An aspartate on a loop, next to a helical surface where valines alternate with acidic and polar side chains, marks the site studied here. The target is a DUF47 family protein from a Chlorobiaceae bacterium, possibly just one domain of it, and the binder is a nanobody of 117 residues.

Target sequence: MRANDLIKTIGNVIVEVDVIRSSLGRNTSDRVHLDNVRDELDTCQRKIVRSFIDENTEDFKKHAAALKEVDKELCRTIDDMKKLTETLANLDRFVSAVGKIVALIV

Starting nanobody: EVQLVESGGGLVQPGGSLRLSCAASGGTLSSRLVGWFRQAPGKEREFVAAIYPSSGNTAYADSVKGRFTISADNSKNTAYLQMNSLKPEDTAVYYCAKFVGFSDVDWGQGTLVTVSS

Structure prediction before any mutation:
């Protein structure tokens, strides 16, 4: 996964989060959780766009691989509202994995 | 890659109705989330409506609930947005979106809706 692919991936996850959170009433705990996920992903994406990440390091390859695994689980659950609790957990893992990649910014 | 072509936009008076269509080619619409987004001049793109094919559930932005209806016709490989009781605030370019695989979204080129007296 290249850094440009990461930027695109984060953007698409934000869109799916926007769809889910708009279907939930404001001030519910799930809505607040999704609003926080959305804000954190937007912040991370802006940092990546404005910076440089060395894609050839072992740390980048490790964290990109971990993100790809979280992406699979998120894709499995995100379009099923009966699995919302699992989707929220997978979104938290996605945010964490993105945060580890942002930590590599030089 | 699925190509998406929006149609049905135009100029309409406040209180009027329009029906937007999103026709897909090069693949099916029905595998994942299909939605409509809009972008007014000087604003960020915002969610309007979506349909989840696996569950049949729909979701709407608060600003359009009760006025807009999303639907899909799998036999025509087409999604629709029925827009009733249109307001000047609904003026925007409307985009159809299909979520493909996990991290890809196919976007249409957009169709302009202008609500003006």

All structures and effects on binding here are computed from a model of the interface, and none is measured. Numbering runs sequentially along each chain, without an antibody scheme. Each step makes substitutions in the nanobody and compares the variant with the parent sequence, the best design so far. The starting nanobody cannot be placed on the target with confidence.

## Step 1: Position 99

Problem: How does the F99N variant bind compared with the parent sequence?

Solution: It is predicted to bind more weakly and is set aside. An aromatic ring in CDR3 becomes a small polar amide, but neither version has a reliable pose, so no contact explains the loss.

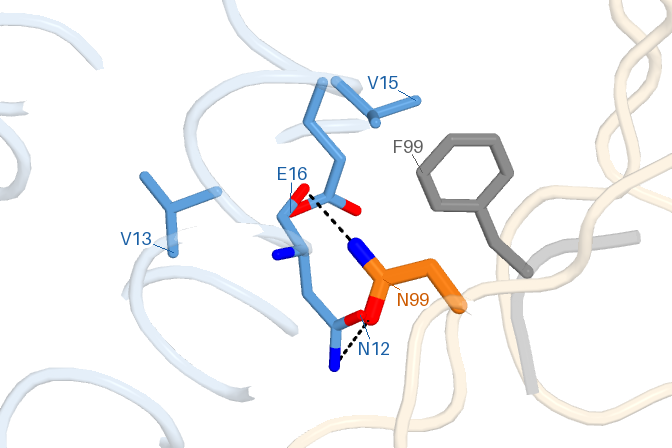
F99N near the target's Asn12, Val15 and Glu16, with the old side chain gray, the new one orange and target residues blue. In every panel, a dashed line is a polar contact in that particular model; the text counts only contacts that most of the models share.

## Step 2: Position 33

Problem: Does L33S leave binding intact?

Solution: Yes, predicted binding is essentially untouched. Trading a hydrophobic CDR1 side chain for a small hydroxyl leaves the placement as uncertain as before, and Leu33 stays.

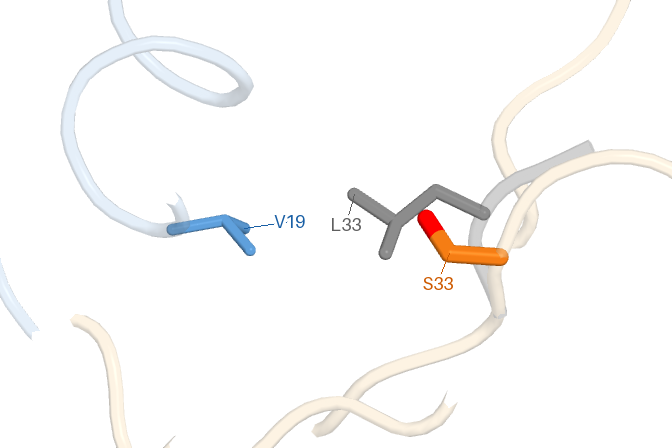
L33S near the target's Val19.

## Step 3: Position 99

Problem: Is F99R deleterious to binding?

Solution: Yes, it is predicted to be deleterious, so Phe99 stays. Arginine could in principle pair with the target's acids, yet no dependable pose emerges. Both polar replacements fare worse, which suggests that this position prefers a hydrophobic side chain.

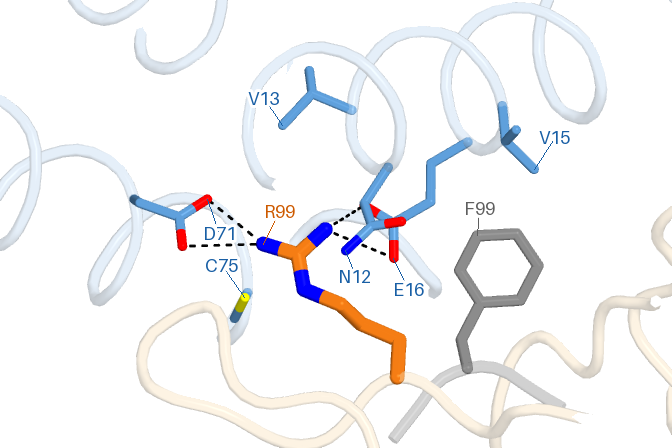
F99R near the target's Asn12, Glu16 and Asp71.

## Step 4: Position 102

Problem: Is F102N likely to hurt the interaction?

Solution: No, it should actually help, and the variant becomes the parent sequence. The nanobody now takes a defined pose, with Asn102 in CDR3 resting against the target's Lys72. A compact amide may suit this charged neighborhood better than a bulky, oily ring.

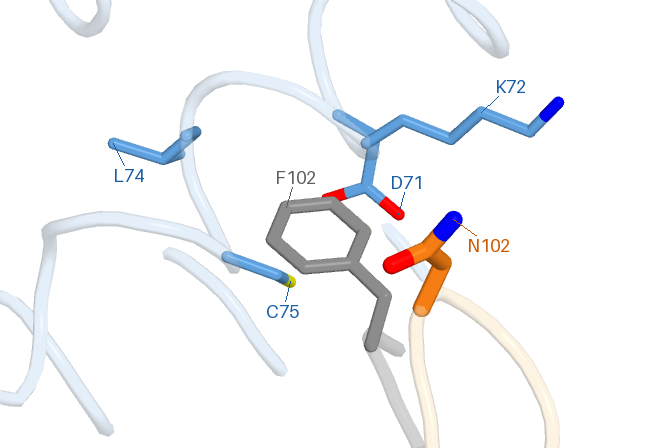
F102N near the target's Asp71, Lys72 and Cys75.

## Step 5: Positions 32 and 33

Problem: What is the verdict on R32Y with L33Y?

Solution: Detrimental, by prediction, and the pair is dropped. In the parent's CDR1, Arg32 forms salt bridges with the target's Glu16 and Asp79, while Leu33 lies against its Val15. The variant has no trustworthy pose. Lost charge or added bulk could be responsible.

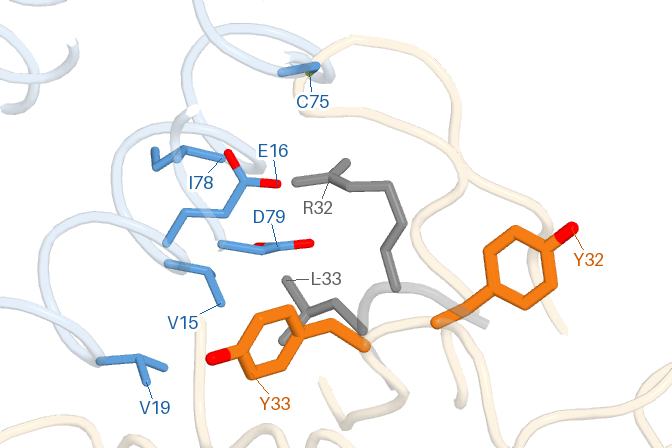
R32Y and L33Y laid onto the parent's pose, near the target's Val15, Glu16 and Asp79.

## Step 6: Positions 32 and 52

Problem: How does the variant with R32Y and Y52S compare with the parent sequence?

Solution: It is predicted to bind far more weakly and is discarded. Arg32 gives up its charge, and Tyr52 in CDR2 loses the ring that covers the target's Val19 and Asp79. The pose becomes uncertain, perhaps because both contacts with that aspartate are disturbed at once.

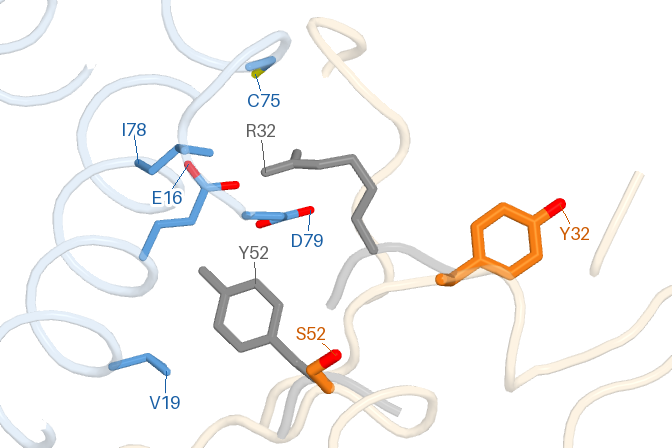
R32Y and Y52S laid onto the parent's pose, near the target's Glu16, Val19 and Asp79.

## Step 7: Position 102

Problem: Does N102L leave binding intact?

Solution: No, it is expected to impair binding, so Asn102 stays. Leucine is close in size to the asparagine that meets the target's Lys72, yet the defined pose disappears. As phenylalanine also does worse here, polarity probably matters more than size alone.

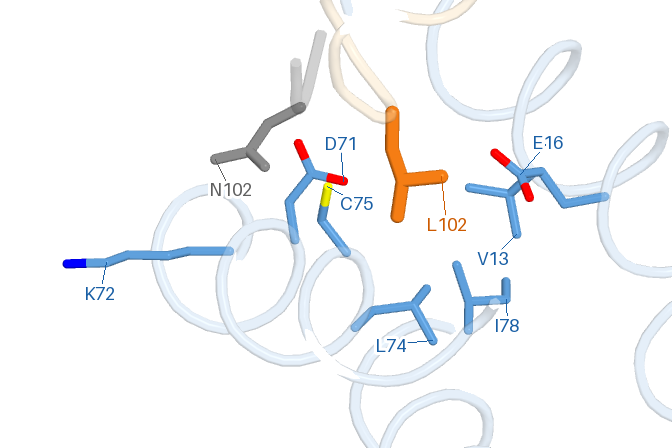
N102L near the target's Asp71, Lys72 and Cys75.

## Step 8: Positions 50 and 101

Problem: Is A50Y with G101D deleterious?

Solution: Yes, the pair is computed to be deleterious and is not kept. Ala50 in CDR2 grazes the target's Val15, and Gly101 in CDR3 grazes its Cys75. The variant cannot be placed reliably. Tyrosine may crowd the helix, or aspartate may restrict the loop and bring negative charge toward an acidic surface.

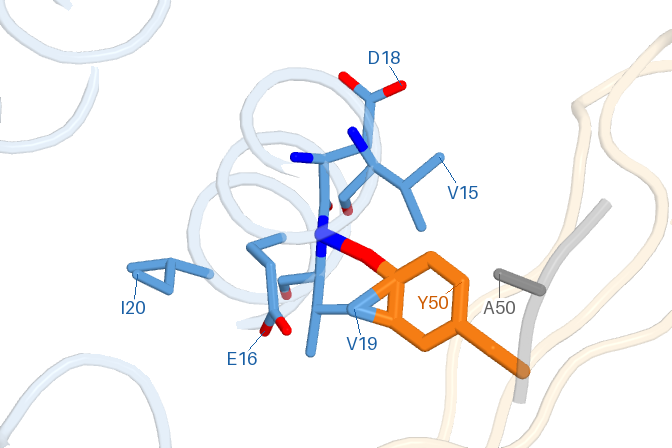
A50Y near the target's Val15, Glu16 and Val19.

## Step 9: Position 59

Problem: Is A59S likely to hurt the interaction?

Solution: No, the modelled interaction stays about the same. Ala59 in CDR2 sits against the target's Val19, whereas serine only brushes Val19, Ser22 and Ser23. Either small side chain seems acceptable, and the parent keeps alanine.

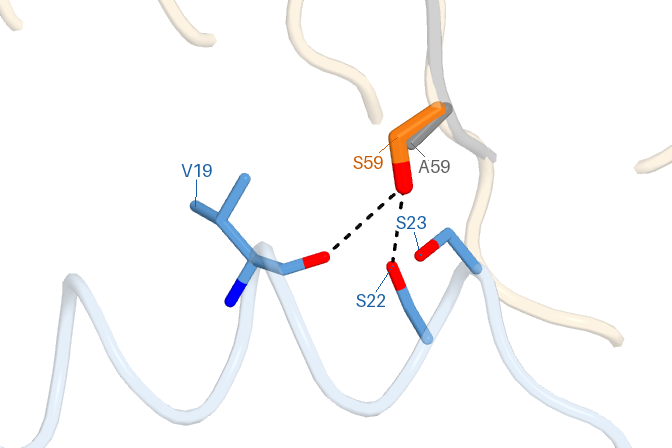
A59S near the target's Val19, Ser22 and Ser23, with the parent laid onto the new pose.

## Step 10: Position 52

Problem: What is the verdict on Y52F?

Solution: Neutral, according to the prediction, so Tyr52 stays. Phenylalanine keeps the contact with the target's Asp79 but loses the one with Val19. Meanwhile the nanobody's Leu33 picks up Val19, and its Trp107 reaches the target's Val15. The tyrosine hydroxyl appears dispensable.

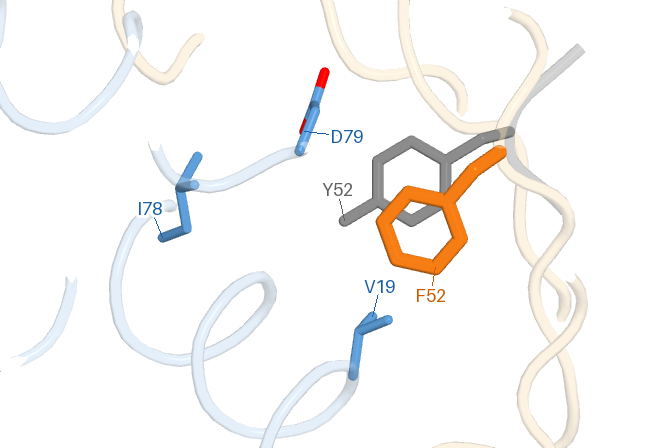
Y52F near the target's Val19, Ile78 and Asp79, with the parent laid onto the new pose.

## Step 11: Position 52

Problem: How does the Y52E variant bind compared with the parent sequence?

Solution: It is predicted to bind much more weakly and is set aside. Glutamate replaces the ring lying on the target's Val19 and Asp79, and no convincing pose remains. Repulsion from the target's Asp79 and Glu16 is a likely contributor, alongside lost packing.

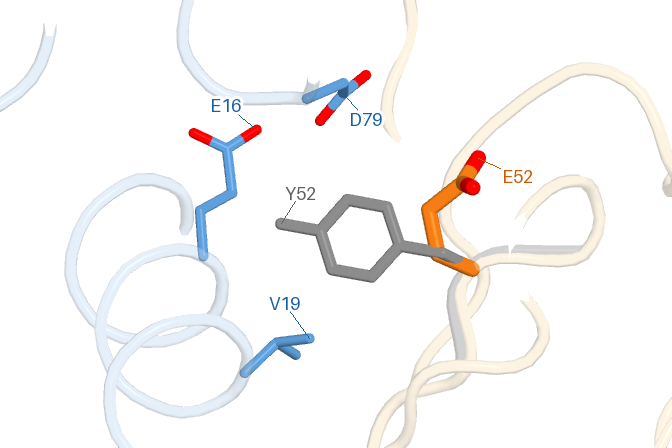
Y52E laid onto the parent's pose, near the target's Glu16, Val19 and Asp79.

## Step 12: Positions 52 and 99

Problem: Does Y52T with F99M leave binding intact?

Solution: No, the pair severely impairs predicted binding and is dropped. Two rings go together: Tyr52 from the target's Val19 and Asp79, and Phe99 from its Asn12. Short threonine and flexible methionine may both be poor stand-ins, but their shares in the loss of a clear pose cannot be separated.

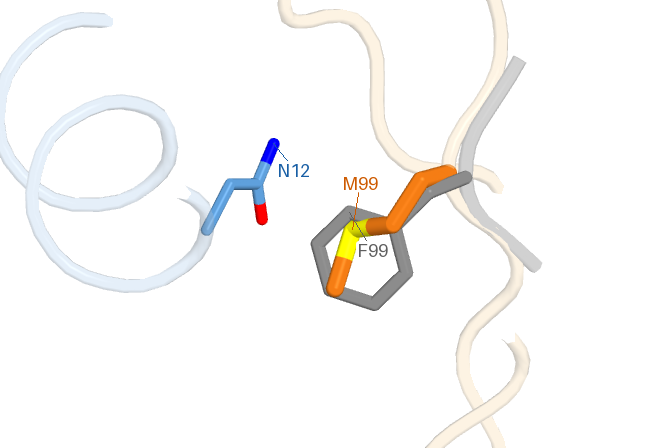
F99M laid onto the parent's pose, near the target's Asn12.

## Step 13: Position 105

Problem: Is V105H deleterious to binding?

Solution: Yes, strongly so in the model, and Val105 stays. This CDR3 valine makes only glancing contact with the target's Asn12, yet histidine leaves the nanobody without a reliable pose. So light a contact hardly explains the drop. The larger ring may not fit, or may reshape the loop.

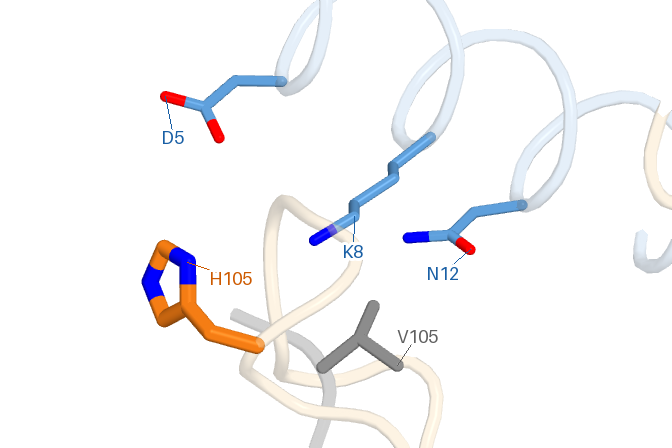
V105H laid onto the parent's pose, near the target's Asp5, Lys8 and Asn12.

## Step 14: Positions 32 and 52

Problem: Is R32K with Y52V likely to hurt the interaction?

Solution: Yes, it is expected to hurt badly, and neither substitution is kept. Lysine preserves the charge with which Arg32 engages the target's Glu16 and Asp79, but lacks its broad, forked tip. Valine has much less reach than Tyr52 toward the target's Val19 and Asp79. Either change could account for the uncertain pose.

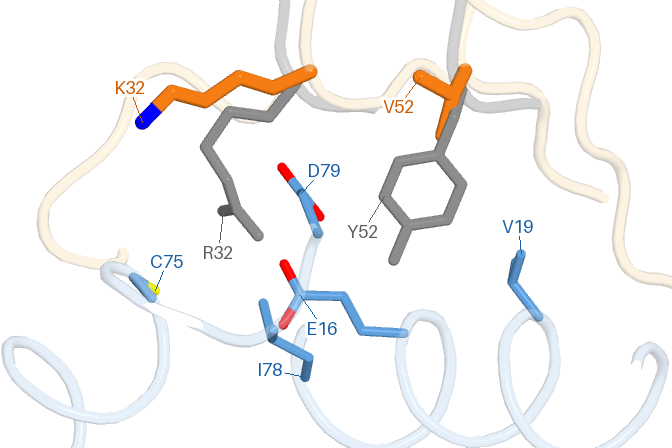
R32K and Y52V laid onto the parent's pose, near the target's Glu16, Val19 and Asp79.

## Step 15: Position 99

Problem: What is the verdict on F99L?

Solution: It is predicted to be detrimental, so Phe99 remains. The ring rests on the target's Asn12, and with leucine the pose is no longer dependable. Hydrophobicity alone seems insufficient, and every replacement tried here is consistent with a need for a broad, flat surface.

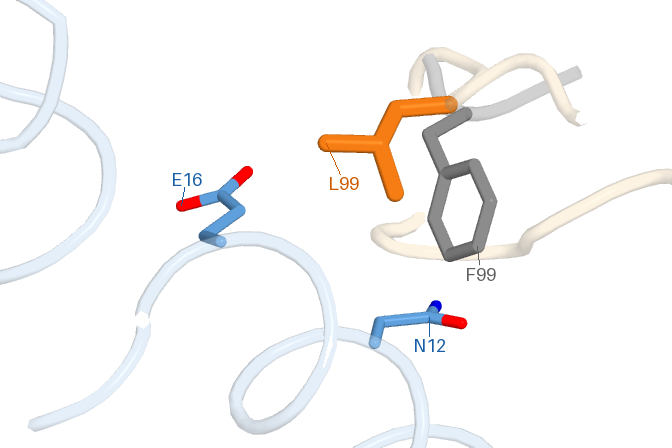
F99L near the target's Asn12 and Glu16.

## Step 16: Positions 33 and 52

Problem: How does the variant with L33I and Y52R compare with the parent sequence?

Solution: It is predicted to bind more tightly and becomes the parent sequence. Where Leu33 touches the target's Val15, Ile33 spreads across Val15, Glu16 and Val19. Arg52 gives up tyrosine's contact with Val19, but still lies against Asp79 and adds salt bridges to Glu16 and Asp79. The nanobody's Phe37 and Asn102 lose their contacts with the target's Val15 and Lys72, respectively.

Arginine plausibly combines the reach of an aromatic side chain with a charge that suits these acids. Neither substitution is tested alone, so the credit belongs to the pair.

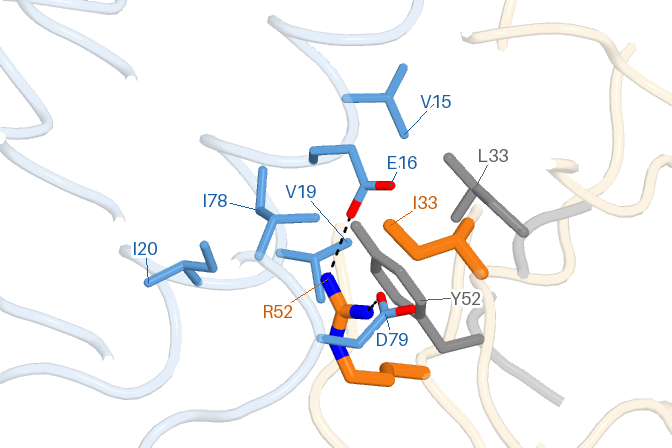
L33I and Y52R near the target's Val15, Glu16, Val19 and Asp79.

## Step 17: Positions 57 and 59

Problem: Does N57M with A59Y leave binding intact?

Solution: No, predicted binding falls sharply, and the pair is discarded. In CDR2, Asn57 skims the target's Val19 and Ser23, while methionine finds no lasting partner. Ala59 fits against the target's Asp18 and Val19, while tyrosine lies on Val19 and Ser23.

The whole pose shifts. The nanobody's Phe47 moves from Val15 to Val19, and its Phe99 also reaches Val19. Its Ile33 leaves Glu16, and its Thr58 loses a backbone hydrogen bond to the target's Ser22. The larger side chains may push the nanobody out of position.

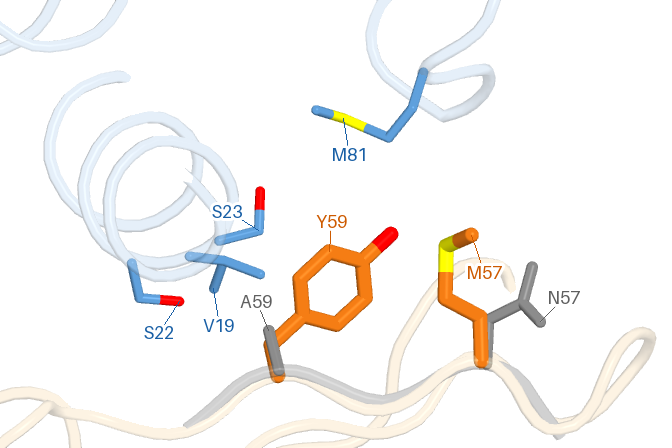
N57M and A59Y near the target's Val19, Ser22 and Ser23, with the parent laid onto the new pose.

## Step 18: Position 58

Problem: Is T58N deleterious to binding?

Solution: No, it is neutral in the model, and Thr58 stays. Both residues hydrogen-bond to the target's Ser22 through the CDR2 backbone, which probably explains why the side chain makes little difference.

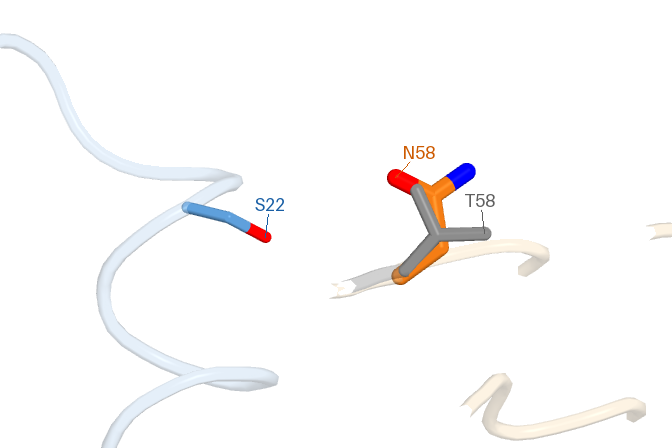
T58N near the target's Ser22.

## Step 19: Position 105

Problem: Is V105T likely to hurt the interaction?

Solution: No, it should help, according to the prediction, and it is carried forward. Threonine keeps valine's compact, branched shape and turns a faint contact with the target's Asn12 into a hydrogen bond. Given histidine's result, size seems to matter along with polarity.

CDR1 also rearranges, so the gain may not be purely local. The nanobody's Ser31 now packs against and hydrogen-bonds to the target's Asp79. Its Arg32 releases Glu16 and Asp79 and bonds instead to the backbone of the target's Cys75.

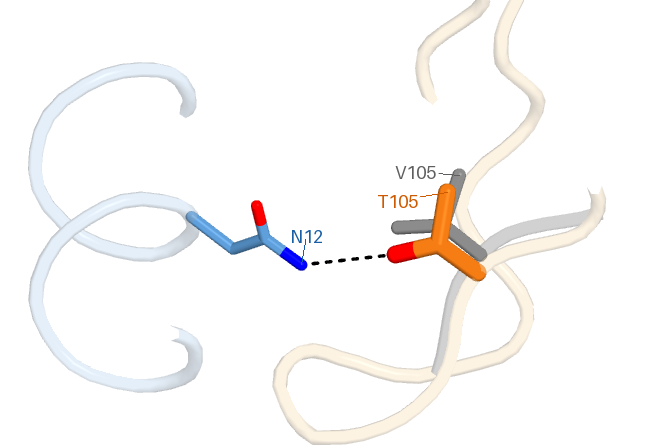
V105T near the target's Asn12.

## What this target wants

The best design carries L33I, Y52R, F102N and V105T. It is predicted to bind far better than the starting nanobody, with moderate confidence in the modelled interface.

Final nanobody: EVQLVESGGGLVQPGGSLRLSCAASGGTLSSRIVGWFRQAPGKEREFVAAIRPSSGNTAYADSVKGRFTISADNSKNTAYLQMNSLKPEDTAVYYCAKFVGNSDTDWGQGTLVTVSS

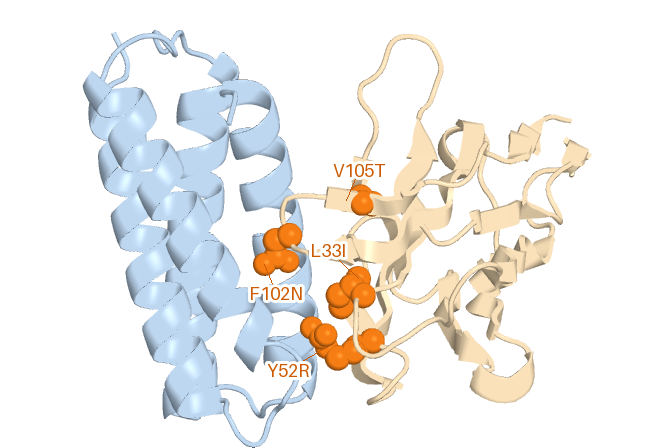
The final complex, with the target pale blue, the nanobody pale orange and the side chains changed from the start shown as orange spheres.

The predictions favor hydrophobic cover over the target's Val15 and Val19, supplied by the nanobody's Ile33, framework Phe47, Ala59 and Phe99. At the acidic patch they favor a long, positive side chain: Arg52 forms a salt bridge with the target's Glu16 and rests on Asp79, which also bonds to the nanobody's Ser31. Arg32 is worth retaining, although it is only ever replaced alongside another residue.

In CDR3, the predictions favor compact polar residues beside the Phe99 ring. Asn102 ends up hydrogen-bonded to the target's Asp71 and, through its backbone, to Asn12, while touching Val13 and Cys75. Thr105 also bonds to Asn12, and Ser103 meets the target's Thr9. In CDR2, the backbone at position 58 holds the target's Ser22 with either side chain tried.

The predictions argue against an acid at nanobody position 52, and probably against short side chains there, though those appear only in pairs. They also disfavor replacing Phe99, putting a hydrophobic residue at 102 or histidine at 105, and enlarging 50 and 101, or 57 and 59, together.